The antibody covered a patch of helices, strands and loops on YedF, a sulfurtransferase-like selenium metabolism protein from Clostridia. Exposed leucine, methionine and phenylalanine side chains lay there among charged lysines and glutamates.

Target sequence: MVWSDSDSKLFVDMRGCWDIQKIFSVLKDVEEERISHAVAVLDSEGKAGAVADMAKERNLKVKVQKNHPDFYVHIDKIEEEEDLTRLSPELGSEFQQVFVVSSAFLGRGDDELGRLLMEDFLRELSHSEVVPQSVVFINSGVKLLCEESNVLQELMYLEKRKVGVFACEKSLDKYGLRQKLCVGTPIKIYNLVNYLASANKVVTLC

Starting heavy and light variable domains: VH: DVQLQESGPGLVKPSQSLSLTCSVTGYSITGPNYWNWIRQFPGNKLEWMGYISYDGETDYNPSLKNRVSITRDTSKNQFFLKLNSVTAEDTARYYCTRGLNYLDYWGQGTLVTVSA VL: DIVMTQSQKFMSTSVGDRVSITCKASQNINQNLAWYQQKPGQSPKLLIYSAMLDYTGVPDRFTGSGSGTDFTLTINNMKSEDLADYFCQQGRSDPLTFGAGTKLELK

A model of the two together, with the target as the first chain:
Amino acid sequence: MVWSDSDSKLFVDMRGCWDIQKIFSVLKDVEEERISHAVAVLDSEGKAGAVADMAKERNLKVKVQKNHPDFYVHIDKIEEEEDLTRLSPELGSEFQQVFVVSSAFLGRGDDELGRLLMEDFLRELSHSEVVPQSVVFINSGVKLLCEESNVLQELMYLEKRKVGVFACEKSLDKYGLRQKLCVGTPIKIYNLVNYLASANKVVTLC
Amino acid sequence: DVQLQESGPGLVKPSQSLSLTCSVTGYSITGPNYWNWIRQFPGNKLEWMGYISYDGETDYNPSLKNRVSITRDTSKNQFFLKLNSVTAEDTARYYCTRGLNYLDYWGQGTLVTVSA
Amino acid sequence: DIVMTQSQKFMSTSVGDRVSITCKASQNINQNLAWYQQKPGQSPKLLIYSAMLDYTGVPDRFTGSGSGTDFTLTINNMKSEDLADYFCQQGRSDPLTFGAGTKLELK
């Protein structure tokens, strides 16, 4: 699946599909500055190396990131070093962005709609090209990590993508869910406080 | 509470296959999680051998050069290690564990000696 | 493979000391680091996950810190039951890899 954001970034999923013409098109778009950054996702090291070599031949900056089972090839136009991390933080440096799921519902109002919106949000997040460093679940949000939740597979996929998935221990205890936790790891309240306080960006889903 | 217990022969001859069983209680191996084999050599070095996931997908350490296979029997809540063509260098304590990016439950480990 | 280096193979310490065990990754692993404690005759036990989050049942005197390539496990107010081998483990990329371990001994 291919999509781009408003800042001319492109994410190209080539897993199970090897389309050289698409790769050349993406490399040309970066070279000609129609897009500022491209990420190609591949299912083998050999294919990732081939894409990296093609980008190097075009004098593009390339970085191959192994994130099992996938390989991420980041492609940029070479630029002067000064202040690049400040101008494009989401491209150059990994920073700690944390999502806080504060309830089983996304938004207040109709509870049935709130449940559906949270489930849909987490499904879309699990396949999103941009993901947070971690997702922390508190209060009734911990129910989403427990038995009978409809999003357990999506949350496991987030973990496979190296997104931390953490459940407030006090919330699990209050709801009697400690032994029913299926995905993620309990997090103590003082660790939760320190973790959020040290994050670069915190997004709370109310 | 989740418990893991390794079992199998403690002595294996060179060039034969090592076969171990991990019996899991307190959690279904088809529930959301990953089931690993780890070994610890004399001198304490730890090596991840691979996992089998809740849905049966496997991933192996490339260093084992396709000598390793991990399978399961969901009806017995067990998963298995098979390591082919063993040598004395495969002498180690073998653990089964649970987890993906960090390992929260470990069995007690079983010593396997490879000796003629 | 990501190489995990624990440069301190042995550390001599006394009860009550503050002890710091270091671990270095050969490449950026973000916060995907775990620490394990292994006492003689026992299996490893998870102490710290995600570099700084202590696992259930772990005493407050254990803290983890670091990000990227440099990580530290700190034991404040060391106790005799803390004499063990300590291993770091990266979870950023398969295969999972471990440090060689650091053994705490009484001075």

Residues are numbered sequentially along each chain. All structures and effects on binding came from computation, not experiment. Each mutant was compared with the template, the best design up to that point.

## Mutant 1: light Arg92

Changing light Arg92 to Tyr, in CDR-L3, was predicted to weaken binding. Both side chains only grazed target Lys162, and light Leu53 gained packing on target Tyr195. These contacts did not explain the loss, and the change was dropped.

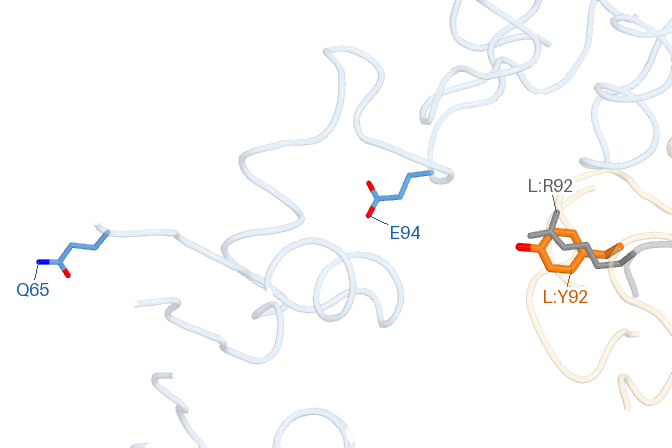
Light Arg92 to Tyr, with the old side chain in gray, the new one in orange and target Gln65 and Glu94 in blue. Only one of the repeated predictions is pictured each time, with dashes for its possible hydrogen bonds; a bond that most other predictions lack is treated as absent in the text.

## Mutant 2: heavy Tyr27

With heavy Tyr27 changed to Leu, in CDR-H1, predicted affinity was lower. The tyrosine had brushed target Cys182, whereas the shorter leucine made no lasting contact. Heavy Glu57 also lost its salt bridge to target Lys160, so the cost may have been partly indirect. Tyrosine stayed.

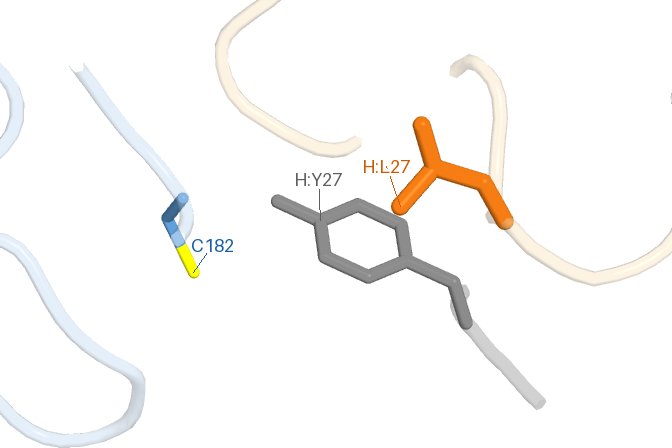
Heavy Tyr27 to Leu, beside target Cys182.

## Mutant 3: heavy Pro32

Heavy Pro32 to Val, also in CDR-H1, was predicted to strengthen binding. Proline had packed against target Leu152, Met156, Cys182 and Val183, and valine kept all but the cysteine. The pose shifted: heavy Tyr27 settled against target Cys182, light Thr56 gained a hydrogen bond to target Arg178, and heavy Tyr54 left target Met156.

Valine's branched, nonpolar side chain suits this hydrophobic patch, and removing the proline ring may have let the loop seat better. This mutant became the template.

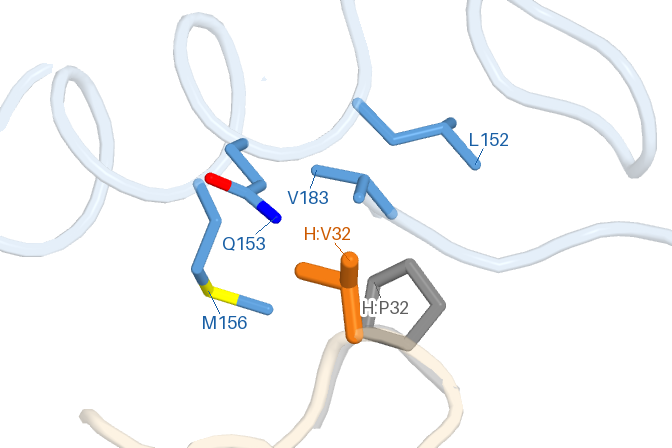
Heavy Pro32 to Val near target Leu152, Gln153, Met156 and Val183, with the old binder overlaid on the new pose.

## Mutant 4: heavy Tyr51

Heavy Tyr51 to Lys, in CDR-H2, left predicted affinity about the same. The tyrosine had been at the edge of contact with target Lys160. The pose moved and the new lysine found no steady partner, suggesting that this position contributed little here. The template was kept.

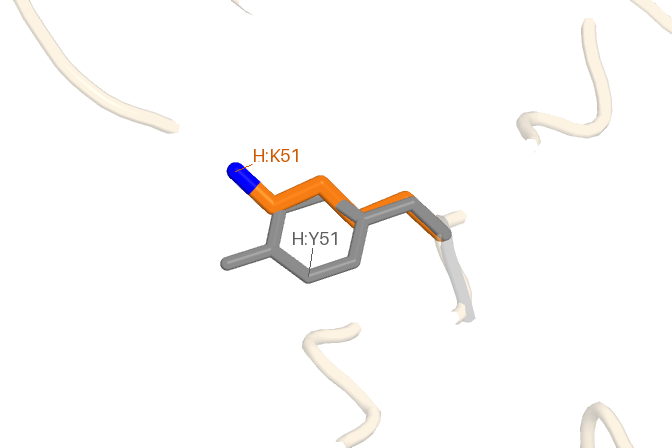
Heavy Tyr51 to Lys, with the old binder overlaid on the new pose and no target residue near enough to draw.

## Mutant 5: heavy Asn101

Changing heavy Asn101 to His, in CDR-H3, made the antibody far less likely to bind, by the model. Asparagine had hydrogen-bonded to the backbone of target Glu159 and to target Lys162. With histidine, the complex could not be placed reliably, so its contacts were uncertain. The bulkier ring probably could not reproduce the geometry of the small amide, which was retained.

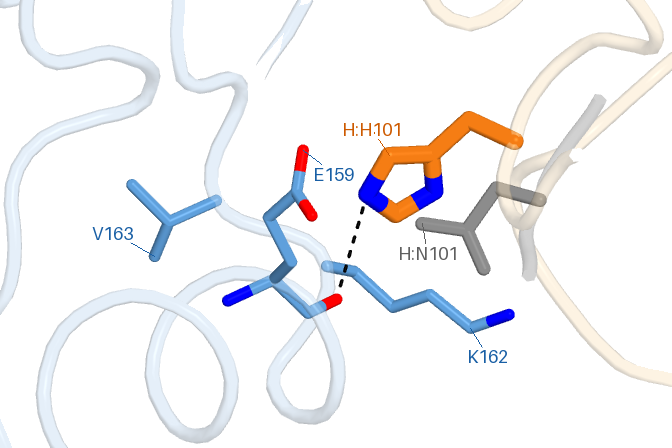
Heavy Asn101 to His, with target Glu159, Lys162 and Val163.

## Mutant 6: light Arg92

Predicted affinity fell when light Arg92 was changed to His. Like arginine and tyrosine, histidine hardly reached target Lys162. Both replacements traded a flexible, positively charged side chain for a ring, so charge or loop shape may have mattered, although the contacts showed no cause. Arginine remained.

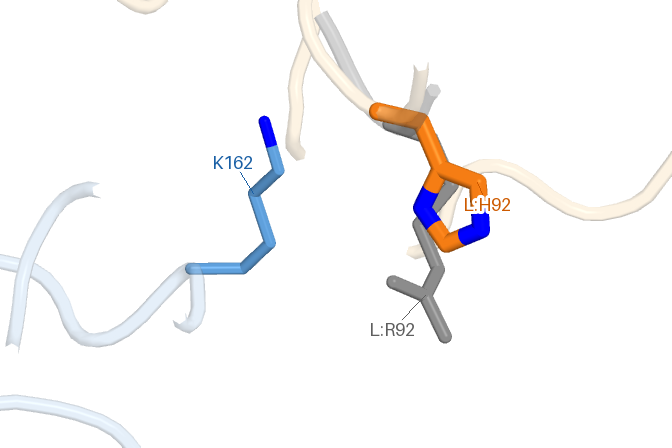
Light Arg92 to His, next to target Lys162.

## Mutant 7: light Leu53

Light Leu53 to Phe, in CDR-L2, raised predicted affinity. Leucine had rested on target Phe166, Ile187 and Asn191. Phenylalanine held these contacts and extended to target Tyr195, probably because its broad ring covered this largely hydrophobic, aromatic surface more fully. The gain came despite heavy Tyr27 losing a hydrogen bond to the backbone of target Cys182. The change joined heavy Val32 in the template.

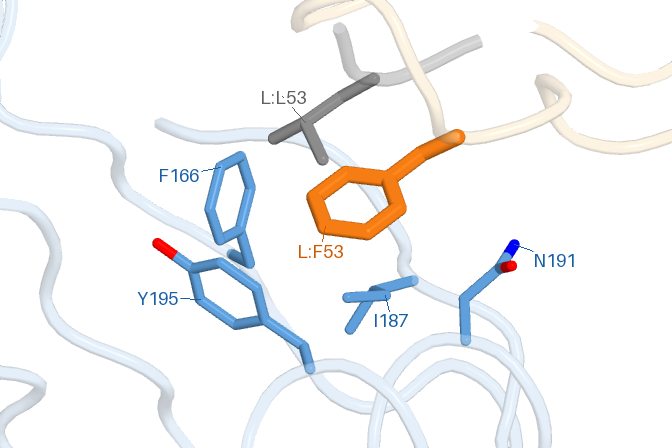
Light Leu53 to Phe, among target Phe166, Ile187, Asn191 and Tyr195.

## Mutant 8: heavy Tyr102

After heavy Tyr102 was changed to His, in CDR-H3, the model rated the antibody more likely to bind. Tyrosine had both packed on target Thr185 and hydrogen-bonded to it, while histidine kept just the hydrogen bond. Elsewhere, light Asp54 gained packing on target Tyr190. A smaller polar ring may have satisfied the threonine while letting the neighbouring loops sit more comfortably. The change was carried forward.

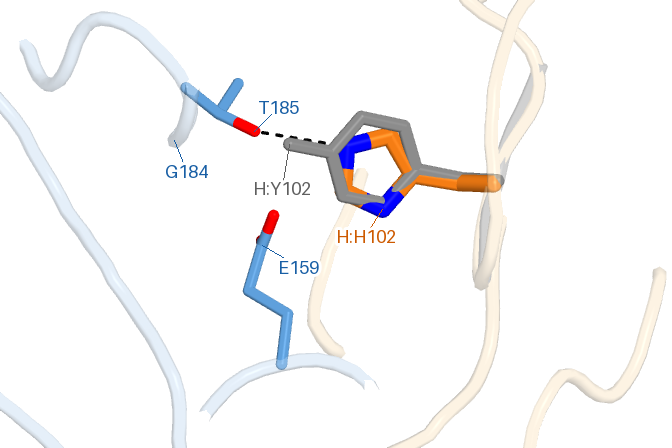
Heavy Tyr102 to His, with target Glu159, Gly184 and Thr185.

## Mutant 9: light Gln31

Changing light Gln31 to Thr, in CDR-L1, made no clear difference to predicted binding. Glutamine had hydrogen-bonded to target Gln133, which the shorter threonine scarcely reached. That bond was apparently worth little, as is common when water can replace a polar partner. The template stayed as it was.

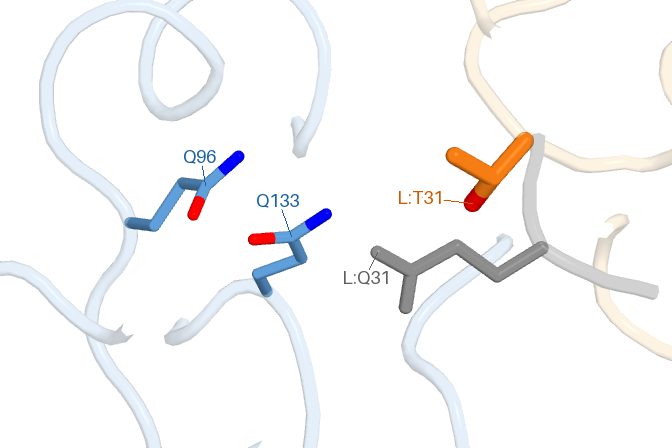
Light Gln31 to Thr, near target Gln96 and Gln133.

## Mutant 10: heavy Tyr54

Heavy Tyr54 to Ser, in CDR-H2, was predicted to weaken binding sharply. In the template, the tyrosine lay against target Gln153. Serine lost this packing and made only glancing contact with target Met156. It was presumably too small to replace the ring's cover over this helical surface, and it was discarded.

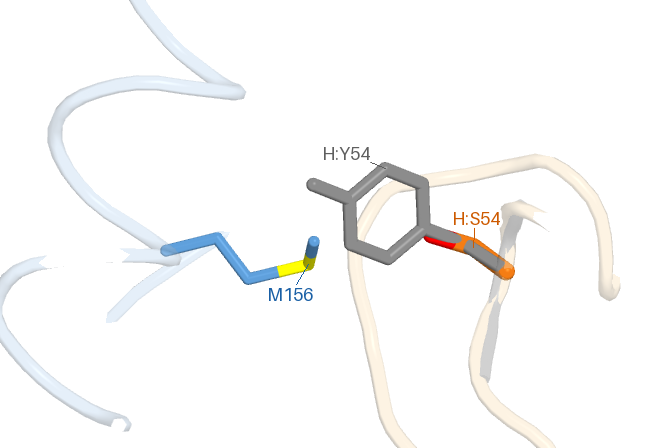
Heavy Tyr54 to Ser near target Met156, with the old binder overlaid on the new pose.

## Mutant 11: heavy Leu100

Predicted affinity was much lower with heavy Leu100 changed to Ser, in CDR-H3. Leucine had packed on target Glu159 and Lys160. Serine instead hydrogen-bonded to that glutamate, and light Asp94 gained a salt bridge to that lysine.

Charged residues have nonpolar carbon stems, and burying those under leucine was probably worth more than the new polar contacts. Leucine was kept.

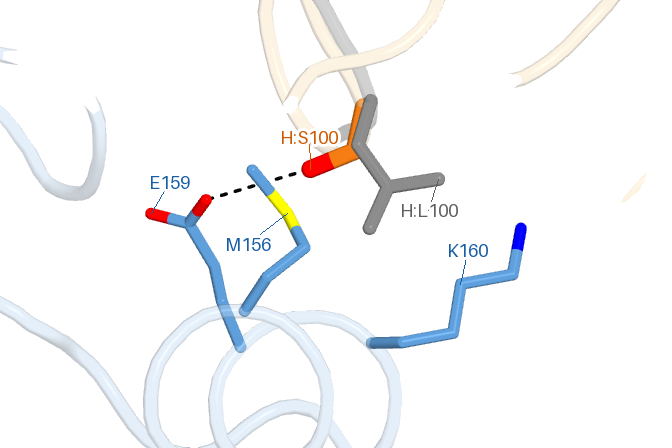
Heavy Leu100 to Ser, with target Met156, Glu159 and Lys160.

## Mutant 12: light Tyr49

Light Tyr49 to Arg, in the framework beside CDR-L2, left the antibody much less likely to bind, by the model. Tyrosine had packed on target Phe166 and Thr185 and hydrogen-bonded to the backbone of target Pro186. Arginine kept that bond and packed on the threonine and proline, but lost the phenylalanine.

The pose shifted, light Asp54 lost packing on target Lys188 and Tyr190, and heavy Asn33 lost its hydrogen bond to the backbone of target Cys182. Keeping the bond to the proline was evidently not enough, and the change was dropped.

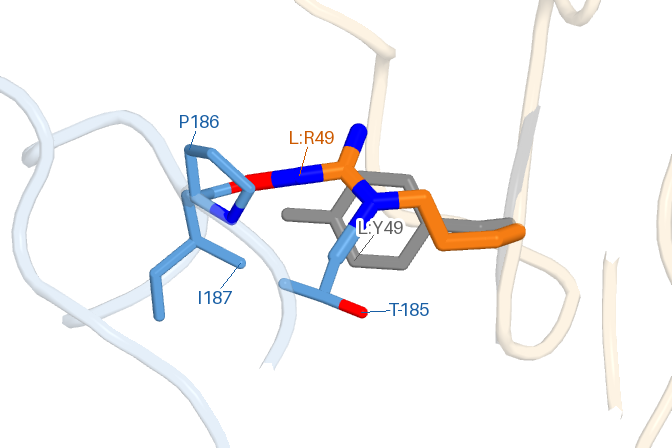
Light Tyr49 to Arg near target Thr185, Pro186 and Ile187, with the old binder overlaid on the new pose.

## Mutant 13: light Tyr49

Changing light Tyr49 to Met also caused a large fall in predicted affinity. Of the tyrosine's contacts, methionine kept only the packing on target Thr185. Heavy Tyr27 and Asn33 lost their contacts with target Cys182, and light Asp54 stopped packing on target Tyr190.

Both replacements gave up target Phe166 and disturbed distant contacts, suggesting that the aromatic ring helped position the whole antibody. Tyrosine stayed.

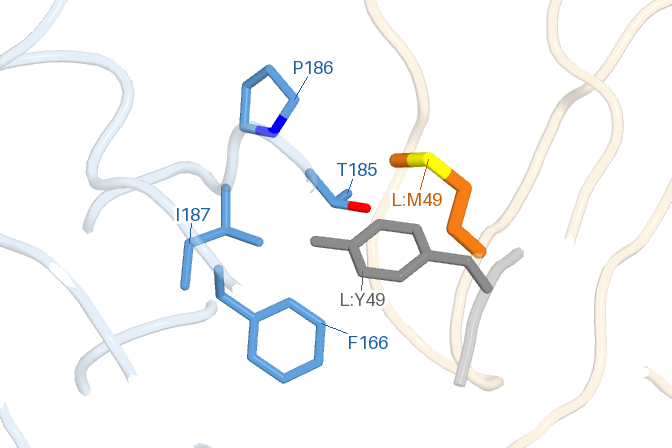
Light Tyr49 to Met, with target Phe166, Thr185, Pro186 and Ile187.

## Mutant 14: light Gln31

With light Gln31 changed to Ser, predicted affinity was essentially unchanged. Serine, like threonine, lost the hydrogen bond to target Gln133 and only skimmed that residue. This supported the inference that the bond was dispensable. The template kept its glutamine.

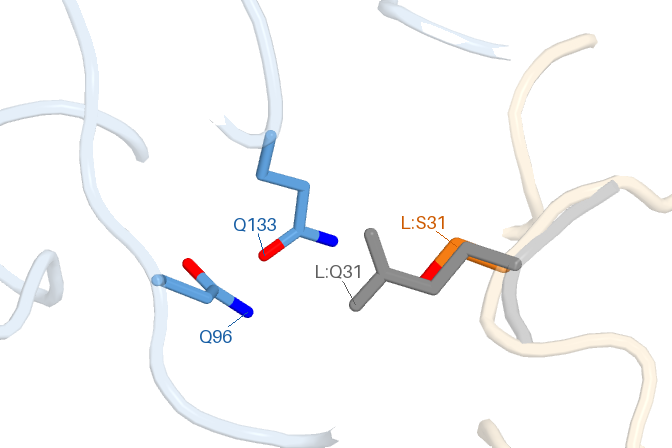
Light Gln31 to Ser, near target Gln96 and Gln133.

## Mutant 15: heavy Asn33

Heavy Asn33 to Leu, in CDR-H1, was predicted to weaken binding. Asparagine had hydrogen-bonded to the backbone of target Cys182. Leucine, similar in size but nonpolar, could not do so and made only faint contact with target Met156 and Cys182. It probably left a backbone group without its partner while adding little packing. The change was not adopted.

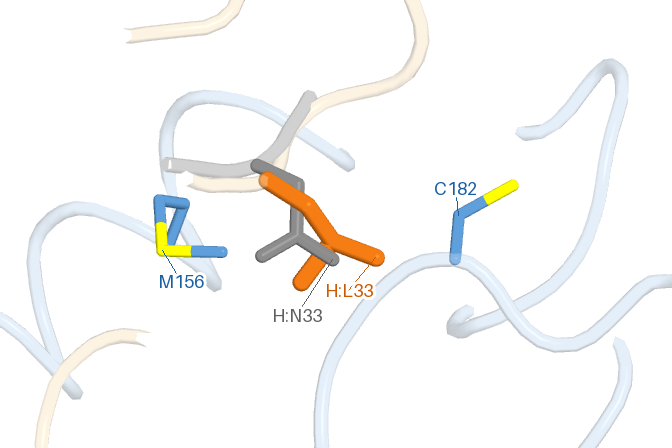
Heavy Asn33 to Leu, beside target Met156 and Cys182.

## The final design

The best design was mutant 8, which combined heavy Pro32 to Val, light Leu53 to Phe and heavy Tyr102 to His. Its predicted affinity was much higher than that of the starting antibody, and its interface was modelled with confidence.

Final sequences: VH: DVQLQESGPGLVKPSQSLSLTCSVTGYSITGVNYWNWIRQFPGNKLEWMGYISYDGETDYNPSLKNRVSITRDTSKNQFFLKLNSVTAEDTARYYCTRGLNHLDYWGQGTLVTVSA VL: DIVMTQSQKFMSTSVGDRVSITCKASQNINQNLAWYQQKPGQSPKLLIYSAMFDYTGVPDRFTGSGSGTDFTLTINNMKSEDLADYFCQQGRSDPLTFGAGTKLELK

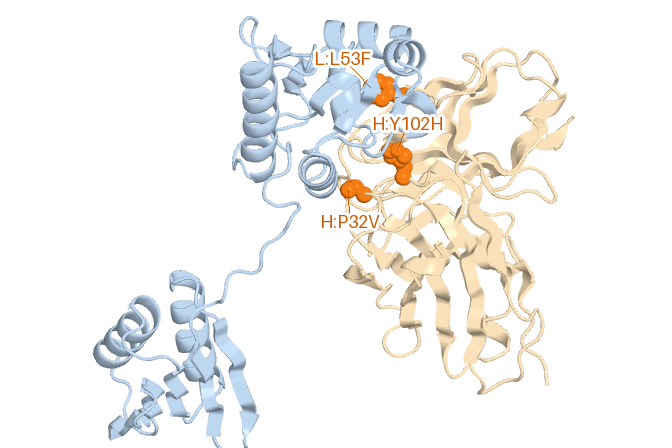
The final complex, with the target in pale blue, the antibody in pale orange and the changed side chains as orange spheres.

## What the predictions favored

The predictions favored nonpolar cover from both chains. On the heavy side, this meant Val32 against target Leu152, Met156 and Val183, Leu100 across target Glu159 and Lys160, and the Tyr54 ring on target Gln153. On the light side, it meant aromatic rings at Tyr49 and Phe53 against target Phe166, the latter reaching target Tyr195.

Compact polar side chains were favored at the hydrogen-bonding sites: heavy Asn101 for target Glu159 and Lys162, heavy Asn33 for the backbone of target Cys182, and heavy His102 for target Thr185. Light Asp54 made a salt bridge to target Lys188 in both the starting and final designs, but was never varied. Light Gln31 and heavy Tyr51 tolerated the replacements tried.

The predictions disfavored shrinking heavy Tyr54 or Leu100 to serine, removing the ring at light Tyr49, and replacing heavy Asn101 with histidine or heavy Asn33 with leucine. They also favored keeping heavy Tyr27 and light Arg92, whose replacement lowered predicted affinity even though both made little direct contact when tested.